# Editing an antibody Fv against a VapC9 PIN-like protein

The target is a VapC9 PIN-like domain-containing protein from unclassified Candidatus Bathyarchaeota.

Target sequence: MPYRVILDSNFLFLVVSTKLDIFSEIENIIPGRVQFCIADLVRKELVKLSLKKSEVGRKAEFALRLVDKCDNVKIESKDFEKVDDALVRFAGKNEVIVATSDKELRHRLRDINVPVIYVRGRSRVELEGFPLKCGG

Starting Fv, with heavy chain (HC) and light chain (LC) each numbered sequentially: VH: EVQLVESGGGLVQPGGSLRLSCAASGFPFFYFDMNWVRQAPGKGLEWVGQIENKLNGYTTHYAESVKGRFTISRDDSKNSLYLQMNSLKTEDTAVYYCARDSGHNGGLDYWGQGTTVTVSS VL: DIVMTQTPLSLSVTPGQPASISCKSSQSLVDSKGDNLLNWVLQKPGQSPQRLIYEASNRASGVPDRFSGSGSGTDFTLKISRVEAEDVGVYYCMQSLELPTFGQGTKLEIK

All structures and effects here are computed rather than measured, with each outcome resting on how a predicted interface is rated.

## Design 1: HC phenylalanine 30 to tyrosine, HC asparagine 56 to leucine

What follows from a new hydroxyl in CDR-H1 and a leucine in CDR-H2?

Prediction: The pair is strongly disfavored by the calculation. In the baseline, HC Phe30 rests against target Phe62, Arg65 and Leu66, while HC Asn56 grazes target Lys19. The variant cannot be placed reliably, and either edit could be responsible.

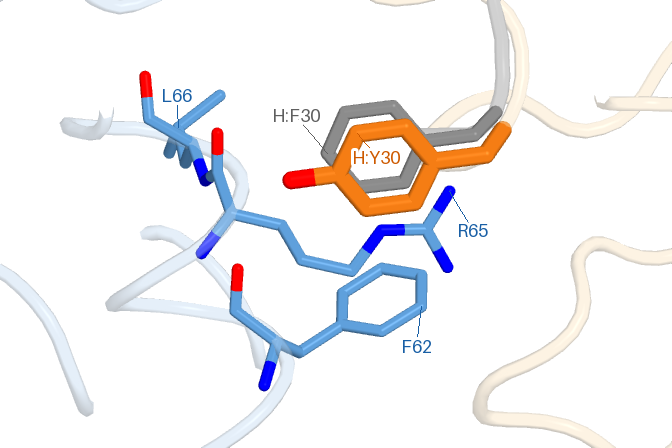
HC phenylalanine 30 to tyrosine, overlaid on the baseline pose, with the old side chain gray, the new one orange, and target Phe62, Arg65 and Leu66 blue. Dashes in these pictures mark polar contacts in a single prediction; a bond that most other predictions lack is treated as absent in the text.

## Design 2: HC tyrosine 31 to isoleucine, HC glutamate 52 to aspartate

How do the smaller isoleucine and aspartate fare?

Prediction: They underperform badly in silico. HC Tyr31 contacts target Val15, Val16, Lys19, Leu20, Phe62 and Leu66, hydrogen bonding to the backbones of Val15 and Leu20. HC Glu52 only brushes target Lys19. Losing the ring seems the likelier cause, though no dependable pose confirms it.

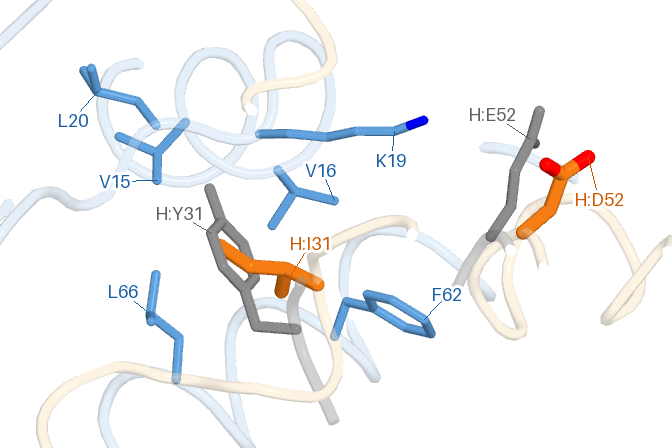
HC tyrosine 31 to isoleucine and HC glutamate 52 to aspartate, with target Val15, Lys19 and Phe62.

## Design 3: HC phenylalanine 32 to methionine, HC asparagine 105 to glycine

What does the flexibility of methionine and glycine bring?

Prediction: The edits are expected to reduce affinity. HC Phe32 lies against target Asp21, and HC Asn105 against target Arg122. Either contact may suffer, but the new arrangement is uncertain.

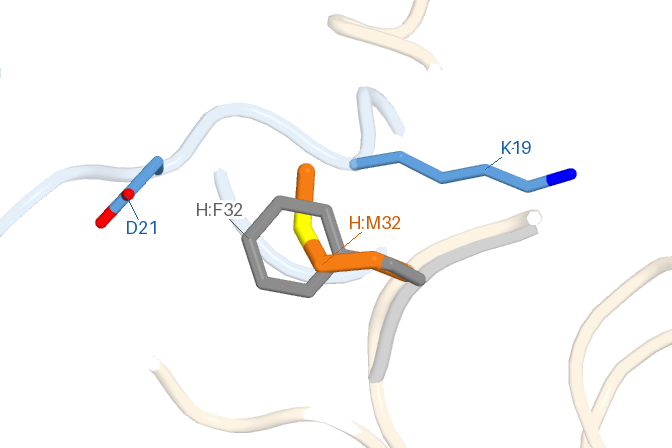
HC phenylalanine 32 to methionine, beside target Lys19 and Asp21.

## Design 4: HC glycine 103 to arginine

What happens when CDR-H3 gains an arginine?

Prediction: The edit is predicted to be highly deleterious. HC Gly103 skims target Thr18 and Lys19. A positive charge near that lysine may be repelled, although there is no trustworthy pose to show this.

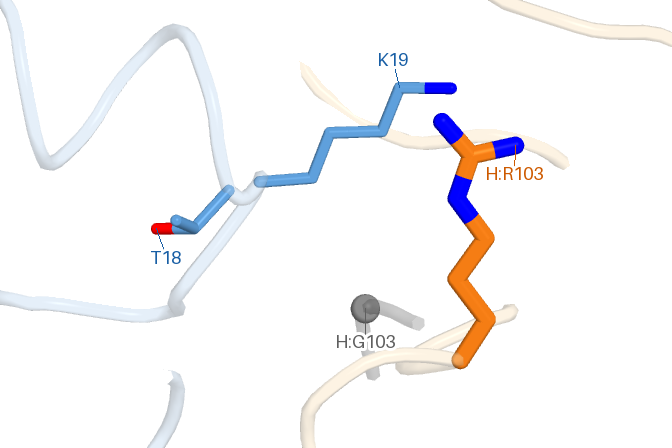
HC glycine 103 to arginine, overlaid on the baseline pose near target Thr18 and Lys19.

## Design 5: HC proline 28 to isoleucine, LC lysine 33 to aspartate

How does isoleucine in CDR-H1 combine with a charge reversal in CDR-L1?

Prediction: The calculation disfavors the combination. HC Pro28 sits against target Leu66, and LC Lys33 against the like-charged target Arg122. Aspartate should suit an arginine, so losing the rigid proline may be the cost, but the variant's contacts are unresolved.

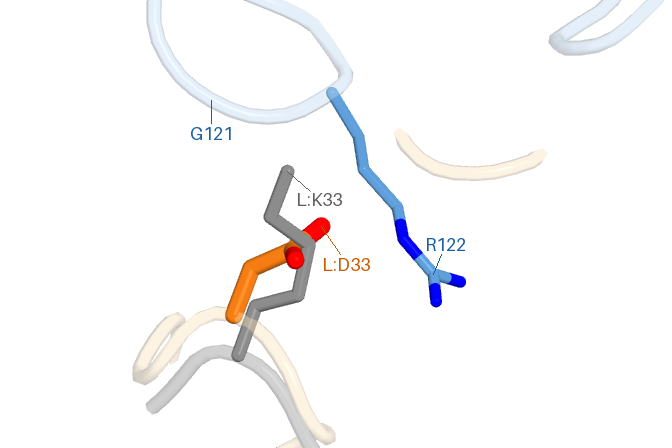
LC lysine 33 to aspartate, overlaid on the baseline pose near target Gly121 and Arg122.

## Design 6: HC glycine 103 to serine, LC asparagine 58 to aspartate

Do a small serine and an added aspartate matter?

Prediction: This design underperforms in silico. Serine restricts the backbone near target Thr18 and Lys19, and aspartate replaces a CDR-L2 amide that hydrogen bonds to target Arg124. Without a reliable pose, the contacts do not explain the loss.

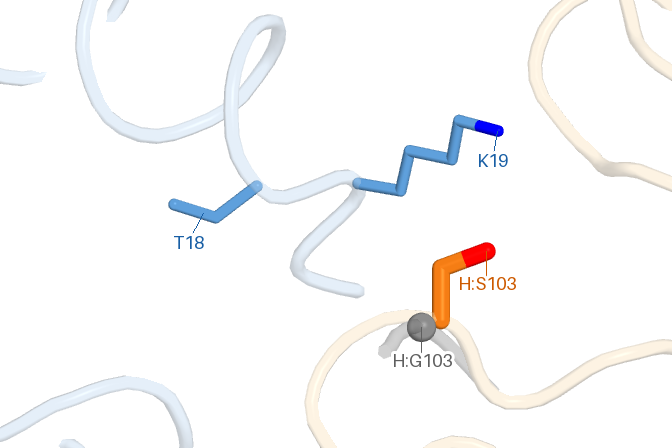
HC glycine 103 to serine, with target Thr18 and Lys19.

## Design 7: HC tyrosine 31 to valine

How does valine compare with tyrosine in CDR-H1?

Prediction: It is expected to reduce affinity sharply. No convincing complex emerges, and this single edit ties the loss to HC position 31. Valine is hydrophobic, but probably too short to span the patch from target Val15 to Phe62.

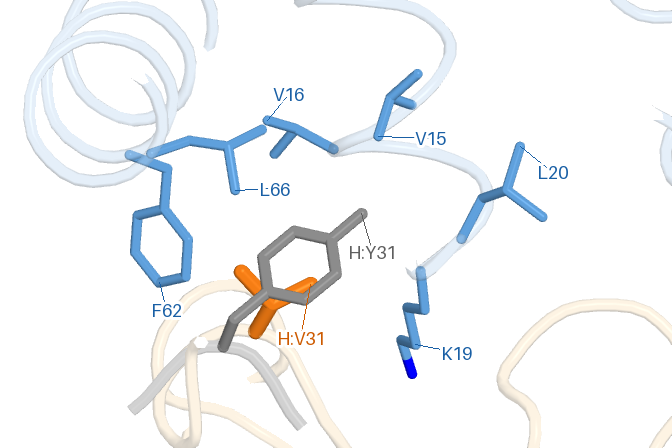
HC tyrosine 31 to valine, among target Val15, Val16, Phe62 and Leu66.

## Design 8: LC serine 32 to asparagine

What does an amide in place of this CDR-L1 hydroxyl do?

Prediction: The edit is predicted to be neutral. LC Ser32 scarcely reaches target Arg122, and asparagine finds no lasting partner. HC Leu55 also loses contact with target Lys59, at no evident cost. The starting design remains the baseline.

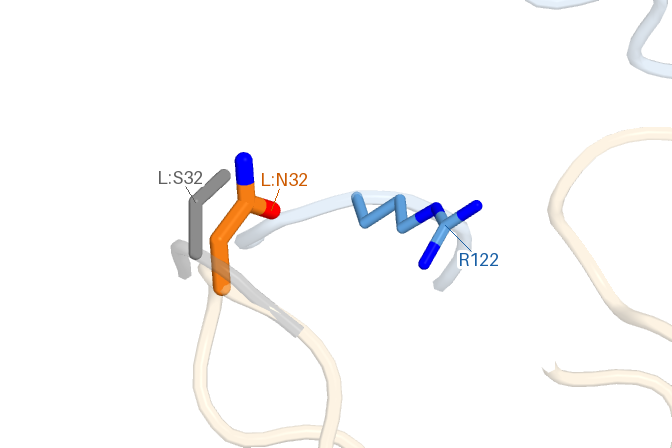
LC serine 32 to asparagine, near target Arg122.

## Design 9: HC aspartate 33 to glutamate, HC leucine 55 to alanine

What comes of lengthening the aspartate and trimming the leucine?

Prediction: The calculation heavily disfavors the pair. HC Asp33 forms a salt bridge with target Lys19, and HC Leu55 leans on target Arg58, Lys59 and Phe62. The new pose is uncertain; glutamate may misplace the charge, or alanine may leave that helix uncovered.

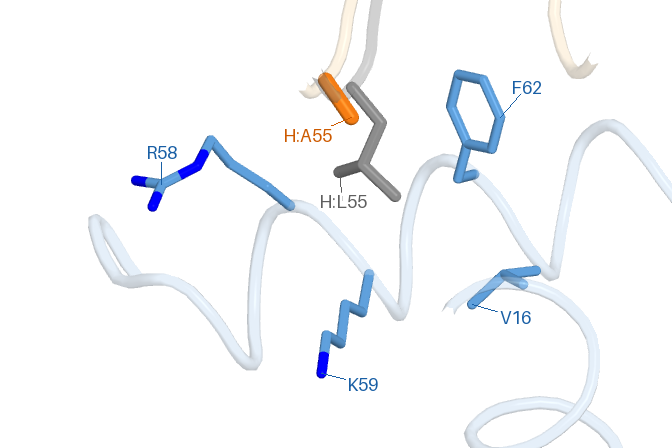
HC leucine 55 to alanine, overlaid on the baseline pose with target Val16, Arg58, Lys59 and Phe62.

## Design 10: HC phenylalanine 30 to methionine, HC glycine 103 to alanine

How do methionine in CDR-H1 and alanine in CDR-H3 perform?

Prediction: They underperform by a wide margin in silico. Methionine lacks the flat ring that meets target Phe62 and Leu66, while alanine adds a methyl near target Thr18. With no credible pose, the two effects cannot be separated.

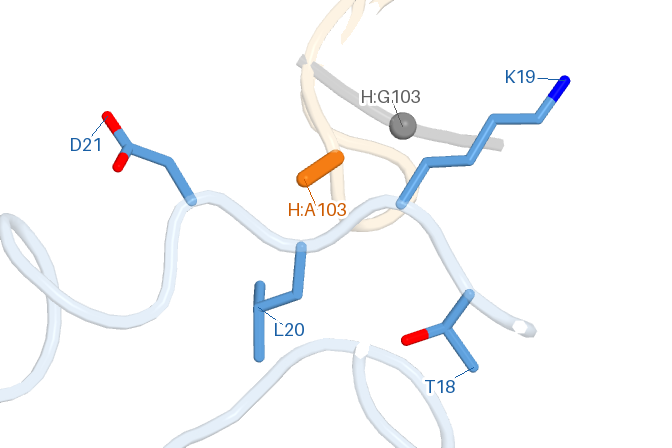
HC glycine 103 to alanine, overlaid on the baseline pose beside target Thr18 through Asp21.

## Design 11: HC lysine 54 to glutamate

What does reversing this CDR-H2 charge do?

Prediction: The edit is favored by the calculation and enters the baseline. HC Lys54 hardly contacts target Phe62, whereas HC Glu54 forms a salt bridge with target Arg65. Giving a nearly idle position an oppositely charged partner probably explains the gain.

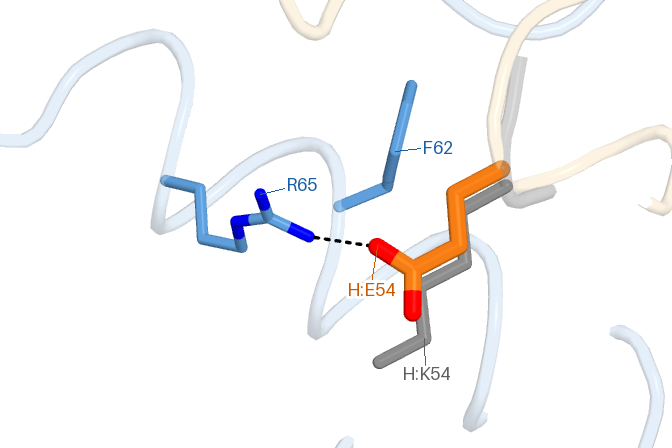
HC lysine 54 to glutamate, with target Phe62 and Arg65.

## Design 12: HC asparagine 53 to histidine, LC aspartate 35 to lysine

How does the new baseline respond to histidine and lysine?

Prediction: Together they are predicted to be severely deleterious. HC Asn53 nestles against target Phe62, and LC Asp35 just reaches target Arg122. Crowding by histidine and repulsion of lysine are both plausible, but the variant has no dependable placement.

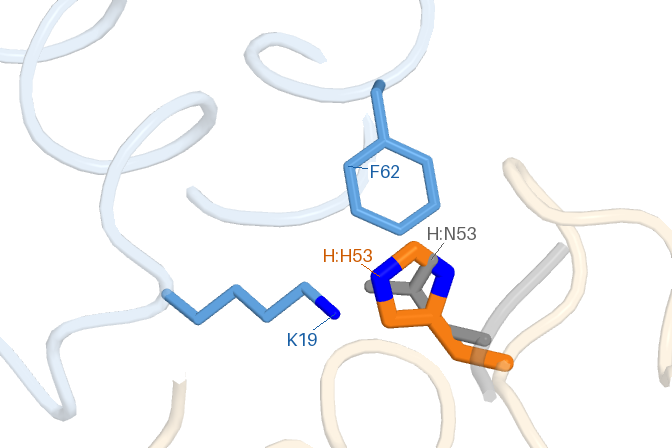
HC asparagine 53 to histidine, near target Lys19 and Phe62.

## Design 13: HC tyrosine 31 to valine

Does valine behave differently with HC Glu54 present?

Prediction: Again it is strongly disfavored by the calculation, and no reliable pose forms. The added salt bridge apparently cannot compensate for losing the ring's broad contact with the target.

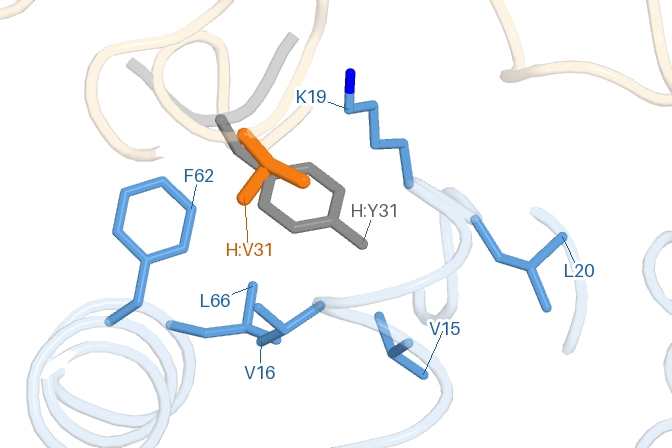
HC tyrosine 31 to valine, with target Val15, Val16, Phe62 and Leu66.

## Design 14: HC tyrosine 31 to phenylalanine, HC glycine 103 to glutamate

What if the tyrosine loses its hydroxyl while CDR-H3 gains a glutamate?

Prediction: The pair is predicted to be neutral and is not kept. HC Phe31 retains most of the packing without the backbone hydrogen bonds, and HC Glu103 forms a salt bridge with target Arg122. Meanwhile, HC His104 loses backbone hydrogen bonds with target Thr18 and Arg122, and HC Leu55 leaves target Val16. Gains and losses may cancel.

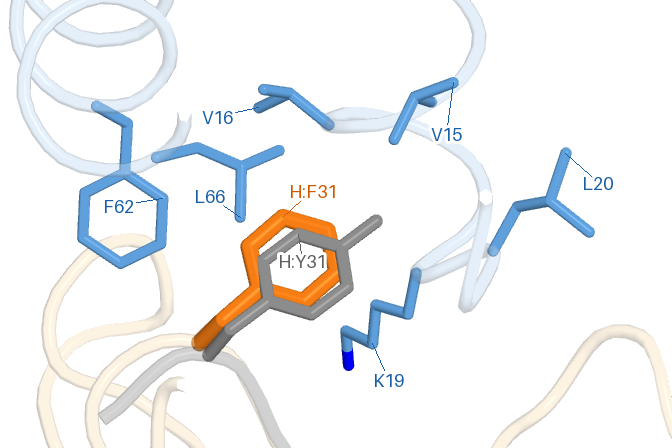
HC tyrosine 31 to phenylalanine, among target Val15, Leu20, Phe62 and Leu66.

## Design 15: LC aspartate 31 to glutamine, LC asparagine 58 to threonine

What do glutamine and threonine change on the LC?

Prediction: The design ties in silico, and the baseline stands. The salt bridge from LC Asp31 to target Arg122 fades to a glancing contact, and LC Thr58 drops the hydrogen bond to target Arg124. HC His104 also loses a backbone hydrogen bond to target Arg122. These interactions appear dispensable here.

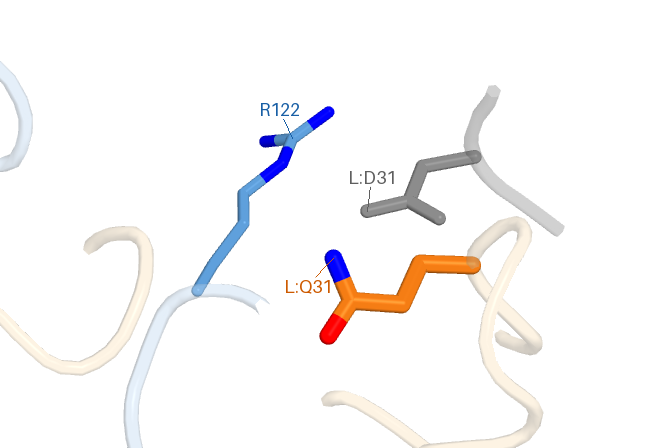
LC aspartate 31 to glutamine, beside target Arg122.

## Design 16: HC asparagine 56 to aspartate, LC lysine 33 to aspartate

What results from one more aspartate on each chain?

Prediction: The edits are expected to enhance affinity, and both join the baseline. HC Asp56 turns a faint contact with target Lys19 into a salt bridge. LC Asp33 pairs with the charge of target Arg122 and hydrogen bonds to its backbone. LC Asp35 gains a hydrogen bond to target Ser123, while HC His104 loses packing with target Thr18 and a backbone bond to Arg122. Charge matching probably helps, though neither edit is isolated.

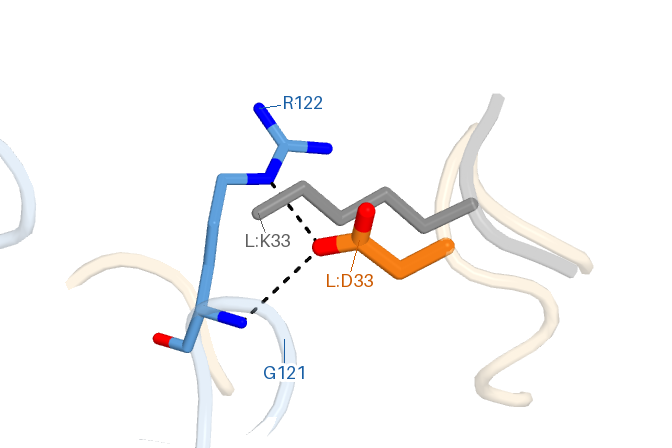
LC lysine 33 to aspartate, with target Gly121 and Arg122.

## Design 17: HC tyrosine 31 to phenylalanine, HC histidine 104 to aspartate

How does phenylalanine fare alongside an aspartate in CDR-H3?

Prediction: This design far outperforms the baseline in silico and replaces it. HC Phe31 gives up two hydrogen bonds but covers target Val15, Val16, Lys19, Phe62 and Leu66. Where HC His104 hydrogen bonds to target Arg122, HC Asp104 makes a salt bridge, adding packing and a backbone hydrogen bond with target Thr18. HC Leu55 loses target Val16. Design 14 suggests that the aspartate matters more, without isolating it.

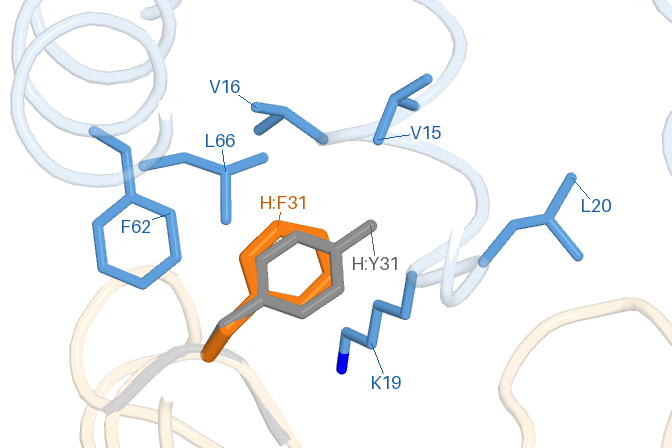
HC tyrosine 31 to phenylalanine, with target Val15, Val16, Phe62 and Leu66.

## The resulting Fv

Design 17 is the best overall and is strongly favored by the calculation over the start. It carries HC Phe31, Glu54, Asp56 and Asp104, plus LC Asp33.

Final sequence: VH: EVQLVESGGGLVQPGGSLRLSCAASGFPFFFFDMNWVRQAPGKGLEWVGQIENELDGYTTHYAESVKGRFTISRDDSKNSLYLQMNSLKTEDTAVYYCARDSGDNGGLDYWGQGTTVTVSS VL: DIVMTQTPLSLSVTPGQPASISCKSSQSLVDSDGDNLLNWVLQKPGQSPQRLIYEASNRASGVPDRFSGSGSGTDFTLKISRVEAEDVGVYYCMQSLELPTFGQGTKLEIK

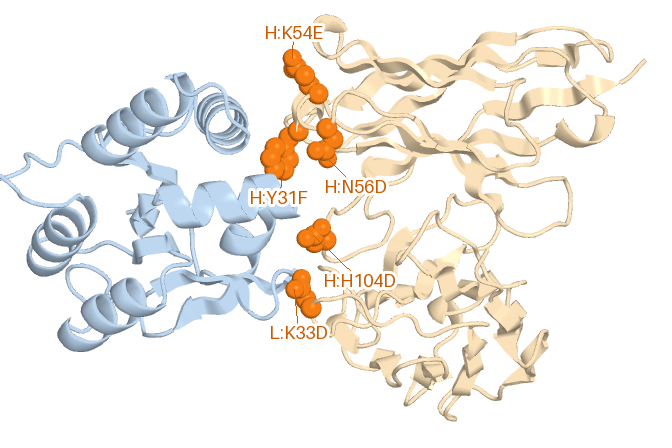
The final complex, with the target pale blue, the binder pale orange and side chains that differ from the start as orange spheres.

## What this target wants from a binder

The predictions favor an aromatic ring at HC position 31, over target Val15, Val16, Phe62 and Leu66; its hydroxyl appears optional. HC Pro28, Phe30, Asn53 and Leu55 extend this packing and seem worth keeping, although each is changed only in paired edits.

Around that core, the predictions favor acids facing the target's basic residues: HC Asp33 and Asp56 for Lys19, HC Glu54 for Arg65, and HC Asp104 with LC Asp33 nearby for Arg122. HC Arg100 supplies the positive partner for target Asp21.

The calculations argue against short branched side chains at HC position 31, arginine at HC position 103 and, more tentatively, added positive charge near target Arg122.